Antibody Fv variants against the uS3 KH domain

The target is the KH type-2 domain of small ribosomal subunit protein uS3 from Methanospirillum hungatei JF-1.

Target sequence: VERHLGHELKRAGYGGMDLIRTPLGTQVTIFAEKPGIVIGKGGKVVRTLTQDLATTYGVESPQIEVQQVD

Starting Fv, numbered sequentially along each chain: VH: QVQLQQSGPRLVRPSQTLSLTCAISGDSVSSSYILWSWIRQSPSRGLEWLGRTYRLSSRYDDYAVSVKSRITVNPDTSRNQFTLQLNSVTPEDTALYYCARVGFGSDDLLGAFDYWGQGTLVTVSS VL: QSALTQPASVSGSPGQSITISCTGTSSNIGDTDLVSWYQQHPDKAPKVLLYEVNKRPSGVSSRFSGSKSGNTASLTISGLQAEDQADYHCSSYDDDDEAVFGGGTKLTVL

Backbone model:
């Protein structure tokens, strides 16, 4: 999962990720320099990442959050 | 069903700040990934995207280059609304202002503005 | 000037088909599928007709269809009806992820 995110989010300045299981699913915190690029045009990037986490990596009910880093 | 209801003054003097409010029902301004947007329309320039506010854990904003130095879009979670402030207006800012939404869910229209406010015509004149 | 170029007006008779073009660049039309179209009747807010070039939201008539070739997207309205008389706007996103719009096309049904 982390290696996949590193490649897909290179333009966003990817700085890592954290996974926390919750009663509502899985919180996926992405650390990035440019959060707007994680959203992407019209929200396409974040929608695609959410689908990839759920289908390709089996993450249960993924909810992506972004924390900006320097 | 999402509804966007706009309010704000219709006449603003040059050099003052234009302030408009968009109240949301059927959704939350704090919903992750939803792009809460302001768009204006004038006969000379047509539809023009101004900016947006959204959440990715924290609040983030993006503004059109043409107005970036003068614009602020603020979410207000307690009232479930978001506002437009455009500073130092001139008669060229006279336009019909809309708030609009870009949704995130699998049933939402990728990239499209699916819900619009009713529009507020703002005249900038002495 | 609008980032996307549309004809200022188009006309057609009831029952005919018409096409409205939306021309941009490779970055805002050619290389992206995030093209959308909006119908706007007088004194009303725009209403989405198509998204992702050719997808119709629920409730939008199949008489509205979309396509894209090179740097030009097209909206086609078949079986023209009087209520189709409106302004039509195309939209996409540029390299800075800003939404951009065409100048709008006034459709007159004769």
């Amino acid at each position: 999962v982390e290696r996949h995110l590193g490649h897909e989010l290179k333009r966003a300045g990817y700085g890592g990720m954290d996974l926390i299981r919750t009663p509502l699913g899985t919180q996926v915190t992405i650390f990035a320099e440019k959060p707007g690029i994680v959203i992407g045009k019209g929200g396409k990037v974040v929608r695609t990442l959410t689908q990839d986490l759920a289908t390709t990596y089996g993450v249960e009910s993924p909810q992506i959050e972004v924390q900006q880093v320097d | 069903q999402v509804q966007l209801q706009q309010s704000g003054p219709r006449l603003v003097r040059p050099s003052q700040t234009l302030s408009l409010t968009c109240a949301i029902s059927g959704d939350s301004v704090s919903s992750s990934y939803i792009l809460w947007s302001w768009i204006r329309q004038s006969p000379s320039r047509g539809l023009e995207w101004l900016g947006r506010t959204y959440r990715l854990s924290s609040r983030y904003d993006d503004y059109a280059v043409s107005v970036k130095s003068r614009i602020t879009v603020n979410p207000d979670t307690s009232r479930n609304q978001f506002t437009l402030q455009l500073n130092s207006v001139t008669p060229e800012d006279t336009a019909l202002y809309y708030c609009a939404r870009v949704g995130f869910g699998s049933d939402d229209l990728l990239g499209a503005f699916d819900y619009w406010g009713q529009g507020t015509l703002v005249t900038v004149s002495s | 000037q609008s980032a996307l170029t549309q004809p200022a007006s188009v006309s057609g008779s009831p029952g005919q088909s018409i096409t409205i073009s939306c021309t941009g660049t490779s970055s805002n039309i050619g290389d992206t599928d995030l093209v959308s179209w909006y119908q706007q009747h007088p004194d009303k807010a725009p209403k989405v007709l198509l998204y992702e070039v050719n997808k119709r939201p629920s409730g939008v008539s199949s008489r509205f269809s979309g396509s894209k070739s090179g740097n030009t997207a097209s909206l086609t309205i078949s079986g023209l009806q009087a209520e189709d008389q409106a302004d039509y706007h195309c939209s996409s996103y540029d390299d800075d992820d800003e939404a951009v719009f065409g100048g709008g096309t006034k459709l007159t049904v004769l």

All structures and binding effects described here are computed predictions, and none is measured.

Trial 1 combines heavy Y54V and heavy L110D; predicted binding is greatly diminished. In the parent sequence, heavy Y54 rests on target I39, and heavy L110 lies against target K44 and R47. Aspartate might seem to suit those basic residues, but it gives up leucine's nonpolar surface. The variant cannot be placed reliably on the target, and neither substitution can be blamed alone.

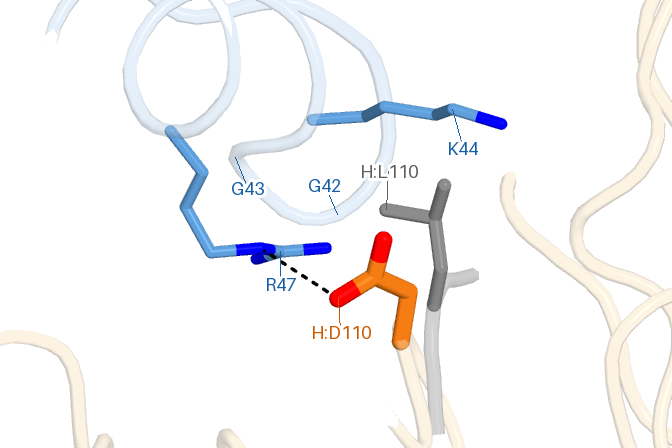
Heavy L110D near target K44 and R47, with the old side chain gray, the new one orange and target residues blue. In every panel, a dashed line is a polar contact in that particular model; some don't hold up in repeat predictions, and the text doesn't count them.

Trial 2 pairs heavy S57N with light Y93F, and the prediction is probably no real difference. Light F93 still meets target K41 and G42, suggesting the hydroxyl is dispensable. The heavy N57 backbone, heavy S58 and heavy Y60 gain hydrogen bonds to target E65, while heavy Y33 loses target I64, so gains and losses may cancel. Neither substitution is kept.

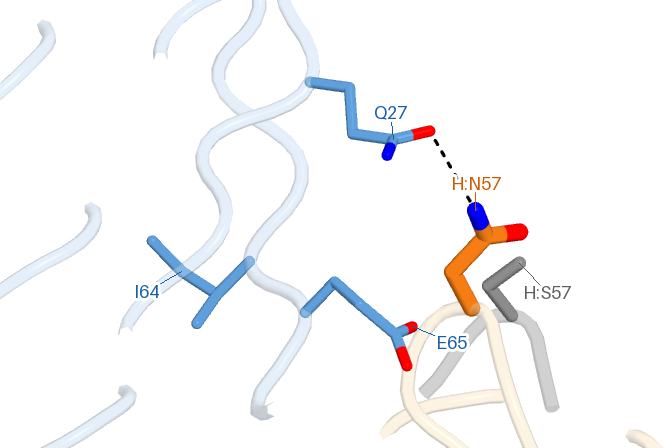
Heavy S57N near target Q27, I64 and E65, with the old binder laid onto the new pose.

Trial 3, light D95I, leaves predicted affinity about as it is. The aspartate only grazes target K41 and the isoleucine only grazes target R11, so little seems to be at stake in this pose. The parent sequence stands.

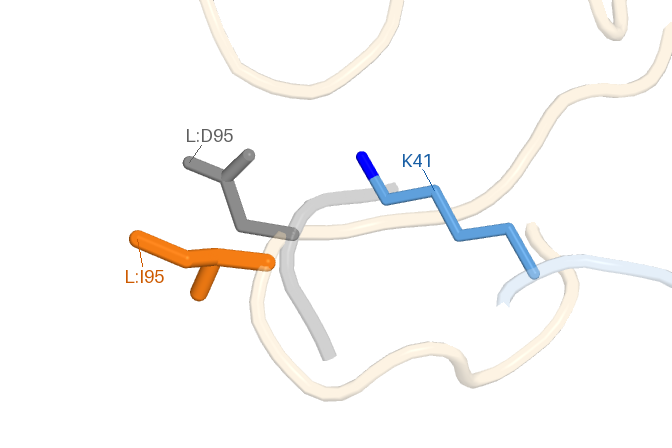
Light D95I shown with target K41.

Trial 4 evaluates heavy S106P, and the computed call is strongly favorable. The serine in CDR-H3 has no lasting target contact, whereas the proline backbone hydrogen-bonds to target R47. Nearby heavy F104 trades target R47 for G43. Proline restricts backbone motion and may hold the loop in a shape that presents its carbonyl to the arginine. This variant becomes the parent sequence.

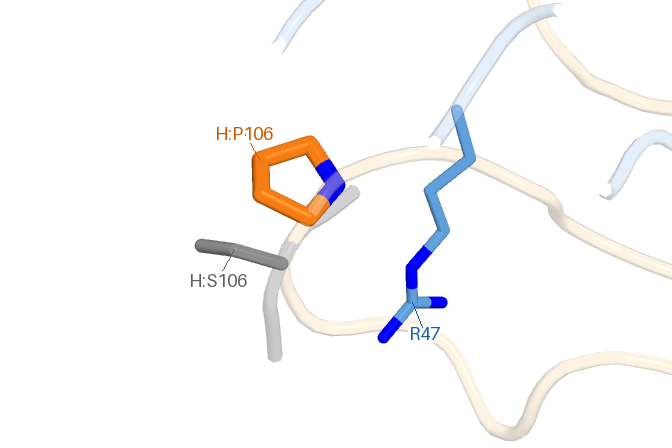
Heavy S106P shown with target R47.

In trial 5, the light T32Q variant is predicted to perform on par with the parent sequence. The longer CDR-L1 side chain makes fuller contact with target K41, which also gains a salt bridge to light D97 and swaps one backbone partner for another. These extra contacts bring no evident benefit, and the substitution is not retained.

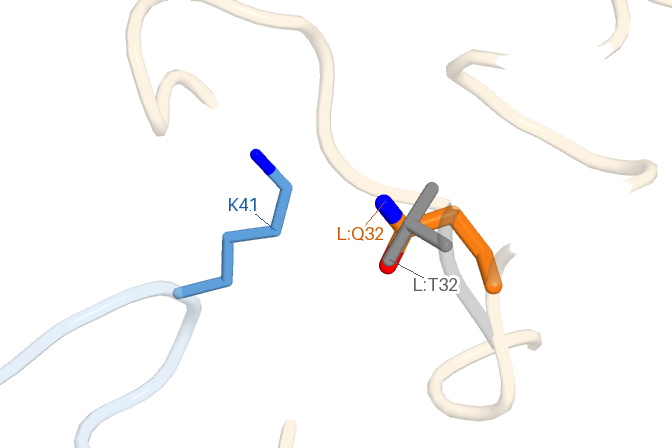
Light T32Q shown with target K41.

Trial 6 combines heavy Y60A and light D97S; predicted binding is diminished. Heavy Y60 in CDR-H2 lies against target P35 and V66 and hydrogen-bonds to the backbone of target V66 and Q68. Alanine keeps none of this. Light S97 stays on target K41 and adds a bond to its backbone, so the missing tyrosine is the likelier cause, though it is not tested alone.

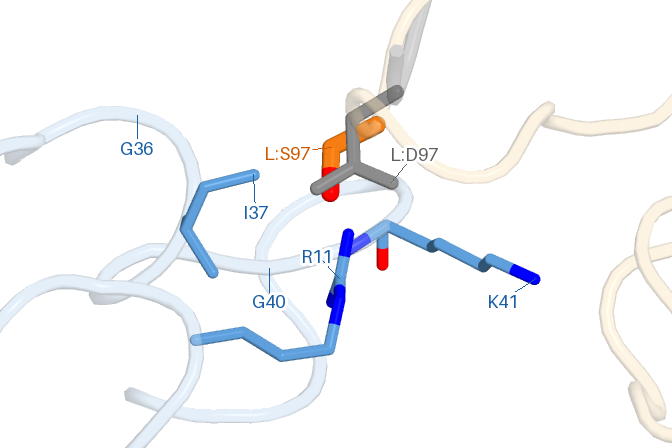
Light D97S near target G40 and K41.

For trial 7, heavy Y54S with heavy F104S, the modelled reading is probably no real change in affinity. Heavy position 54 loses target I39, and heavy position 104 loses target V46 but keeps G43. New hydrogen bonds from heavy S32 to target Q63 and from heavy Y33 to target T50 may compensate for the two missing rings. The pair is not carried forward.

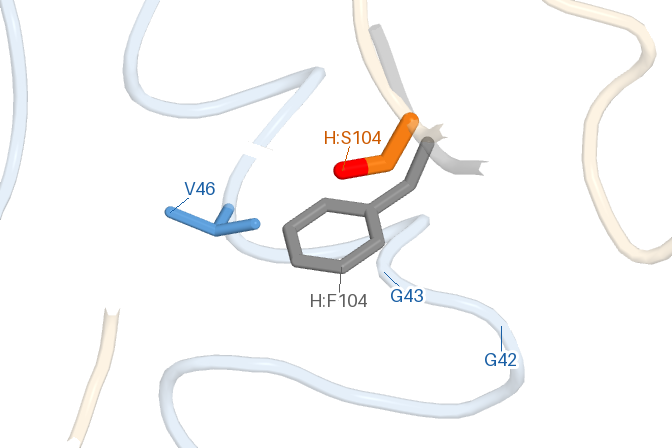
Heavy F104S near target G42, G43 and V46.

Trial 8, heavy S57R with light L34D, sharply weakens predicted affinity. Heavy R57 adds hydrogen bonds to target Q27 and E65, and light D34 replaces packing against target K44 with a salt bridge. These contacts look helpful and do not explain the result. One possibility is that stripping water from the new charges costs more than the pairings return.

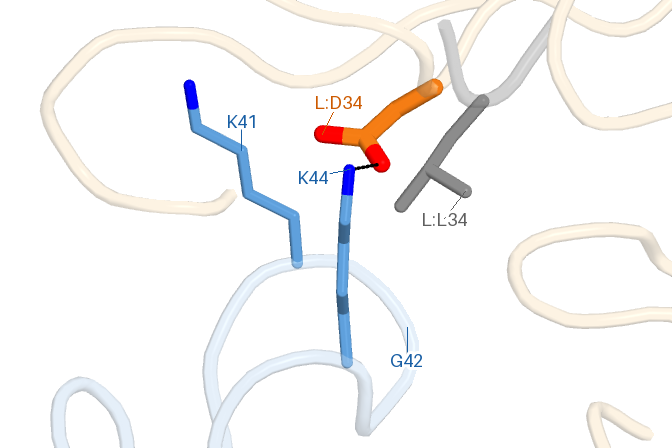
Light L34D near target K41, G42 and K44.

Trial 9 evaluates heavy L35F with heavy Y54L, and the computed call is favorable. Heavy F35 in CDR-H1 covers target G42 and G43, where leucine reaches only G42. Glycines leave the backbone exposed, which plausibly suits a flat ring. Heavy L54 keeps the contact with target I39, now joined by heavy Y60. Both substitutions enter the parent sequence, with their separate contributions unresolved.

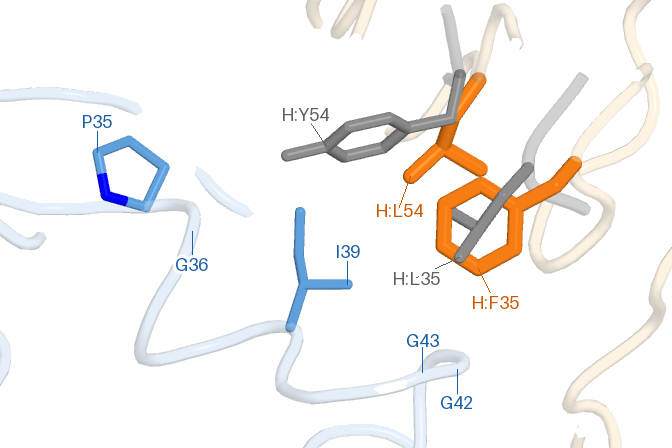
Heavy L35F and heavy Y54L near target I39, G42 and G43.

In trial 10, the variant with heavy F35L and heavy Y60R is predicted to perform far worse than the parent sequence. Leucine gives up target G43, and arginine keeps none of the tyrosine's contacts with target P35, I39 and V66. Heavy Y33 also loses target V46 and I64. Either missing ring could contribute to the loss.

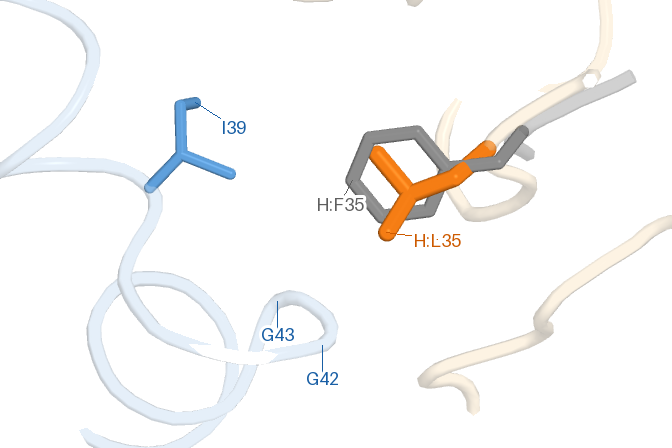
Heavy F35L near target I39, G42 and G43.

Trial 11 introduces heavy Y33W; predicted binding is greatly diminished. The CDR-H1 tyrosine sits against target V46 and Q63 and hydrogen-bonds to target T50 and the I64 backbone. Tryptophan only rests on T50, and heavy F35, L56 and S57 each lose a contact as well. The site appears to need tyrosine's hydroxyl, its smaller ring or both.

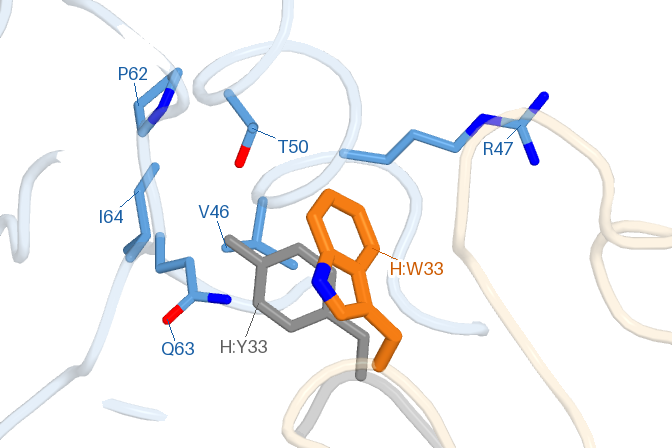
Heavy Y33W near target V46, T50, Q63 and I64.

Trial 12 pairs heavy S57K with heavy L110E, and the prediction is probably a large loss in affinity. In the parent sequence, heavy S57 hydrogen-bonds to target E65 and heavy L110 lies along target K44 and R47. The variant yields no trustworthy pose. As in trial 1, an acid replaces heavy L110, which suggests the leucine matters, although both trials carry a second substitution.

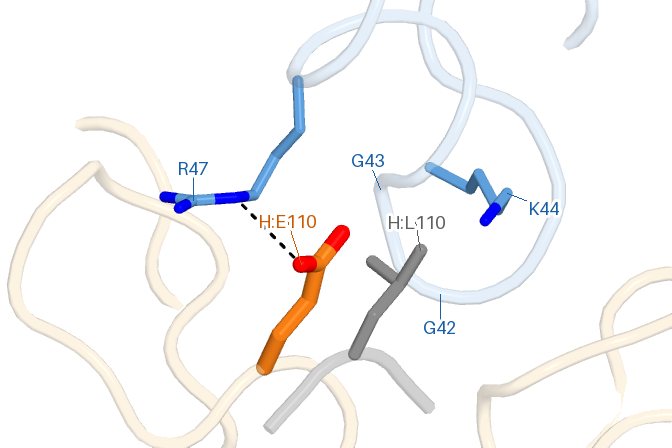
Heavy L110E near target K44 and R47.

Trial 13, light D97Q, leaves expected affinity essentially unchanged. Glutamine in CDR-L3 stays on target K41 and reaches G40, but drops the hydrogen bond to the target G42 backbone. A negative charge seems unnecessary here. The parent sequence keeps its aspartate.

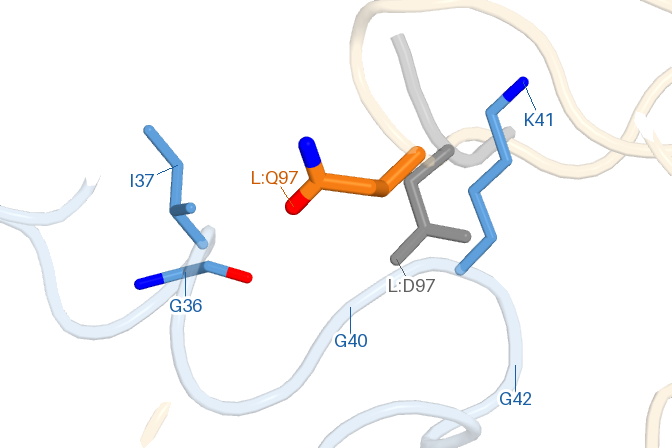
Light D97Q near target G40, K41 and G42.

Trial 14 evaluates heavy F104D with heavy G105E, and the computed call is strongly unfavorable. Heavy F104 covers target G42, G43 and V46, and the heavy G105 backbone bonds to target R47. After substitution, the aspartate only brushes R47, the glutamate finds no stable partner, and the binder shifts. Nearby acids appear to be a poor replacement for the loop's packing and backbone bonding.

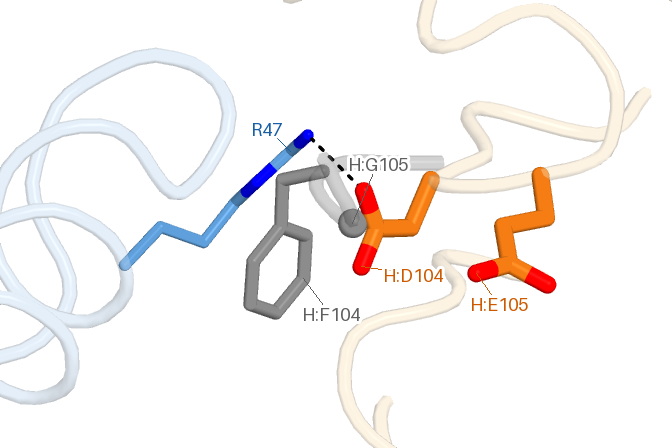
Heavy F104D and heavy G105E with target R47, the old binder laid onto the new pose.

In trial 15, the heavy S57G variant is predicted to perform better than the parent sequence. Glycine gives up serine's hydrogen bond to target E65, but neighboring heavy L56 gains contact with target V46 and a backbone-to-backbone hydrogen bond with target V66. Heavy Y33 also settles against target T50. Glycine's flexibility may let CDR-H2 fit more closely along the target strand. The substitution is carried forward.

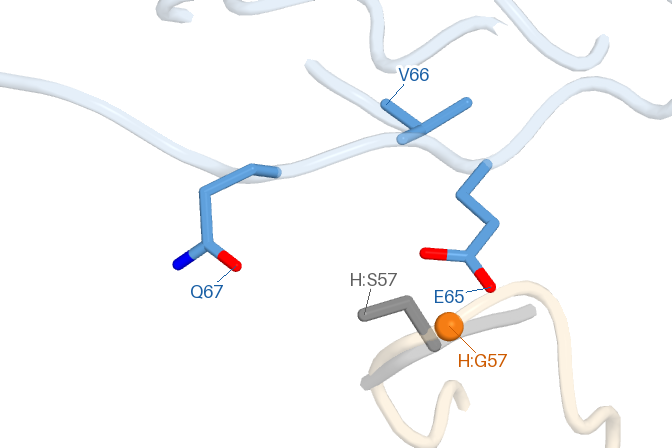
Heavy S57G near target E65, V66 and Q67.

Trial 16 introduces heavy G57N; predicted binding is diminished. Asparagine restores a hydrogen bond to target E65, but heavy L56 loses target V46, and light Y93 and D95 lose their bonds to target K41. A side chain here seems to gain a local bond at the expense of the wider fit, and glycine stays.

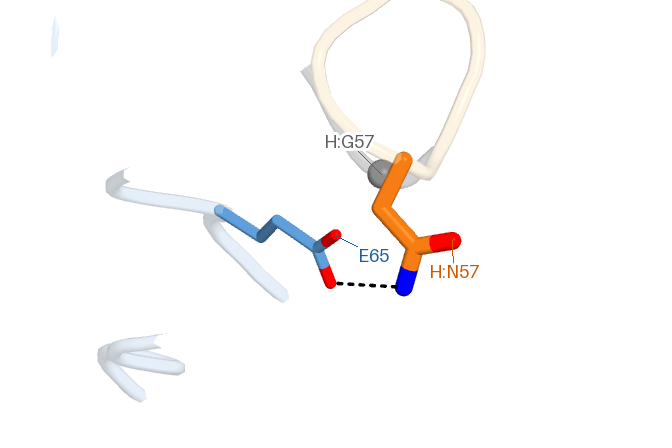
Heavy G57N shown with target E65.

The best design overall carries heavy L35F, Y54L, S57G and S106P, and is predicted to bind far better than the starting Fv, with a confidently modelled interface.

Final sequence: VH: QVQLQQSGPRLVRPSQTLSLTCAISGDSVSSSYIFWSWIRQSPSRGLEWLGRTLRLGSRYDDYAVSVKSRITVNPDTSRNQFTLQLNSVTPEDTALYYCARVGFGPDDLLGAFDYWGQGTLVTVSS VL: QSALTQPASVSGSPGQSITISCTGTSSNIGDTDLVSWYQQHPDKAPKVLLYEVNKRPSGVSSRFSGSKSGNTASLTISGLQAEDQADYHCSSYDDDDEAVFGGGTKLTVL

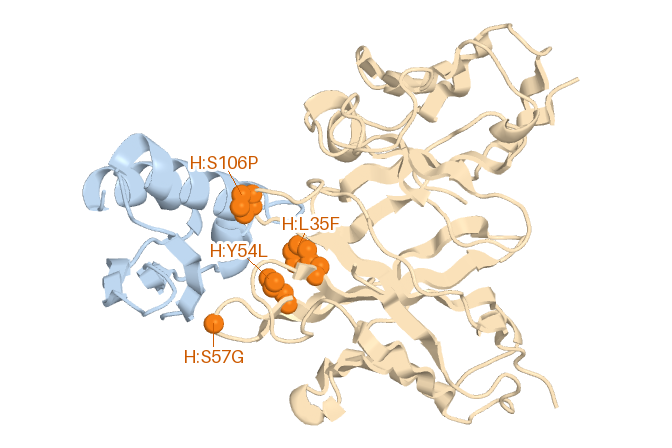
The final complex, with the target pale blue, the binder pale orange and side chains that differ from the start as orange spheres.

The predictions favor aromatic and nonpolar packing supported by backbone hydrogen bonds. They prefer tyrosine at heavy 33 for target V46, T50 and I64. On evidence from paired substitutions, they also favor tyrosine at heavy 60 for target P35, I39 and V66, phenylalanine at heavy 35 with leucine at heavy 54 for target G42, G43 and I39, and leucine at heavy 110 for target K44 and R47. Proline at heavy 106 and glycine at heavy 57 each help, probably by shaping loops that bond to target R47 and V66. The light chain surrounds target K41 and tolerates the single substitutions tried at positions 32, 95 and 97.

The predictions argue against tryptophan at heavy 33, asparagine in place of glycine at heavy 57, and removing the ring at heavy 60. They also discourage adding charge simply to match the target: every variant with a new acid at heavy 104, 105 or 110 or light 34 is predicted to bind far worse, although each includes a second substitution.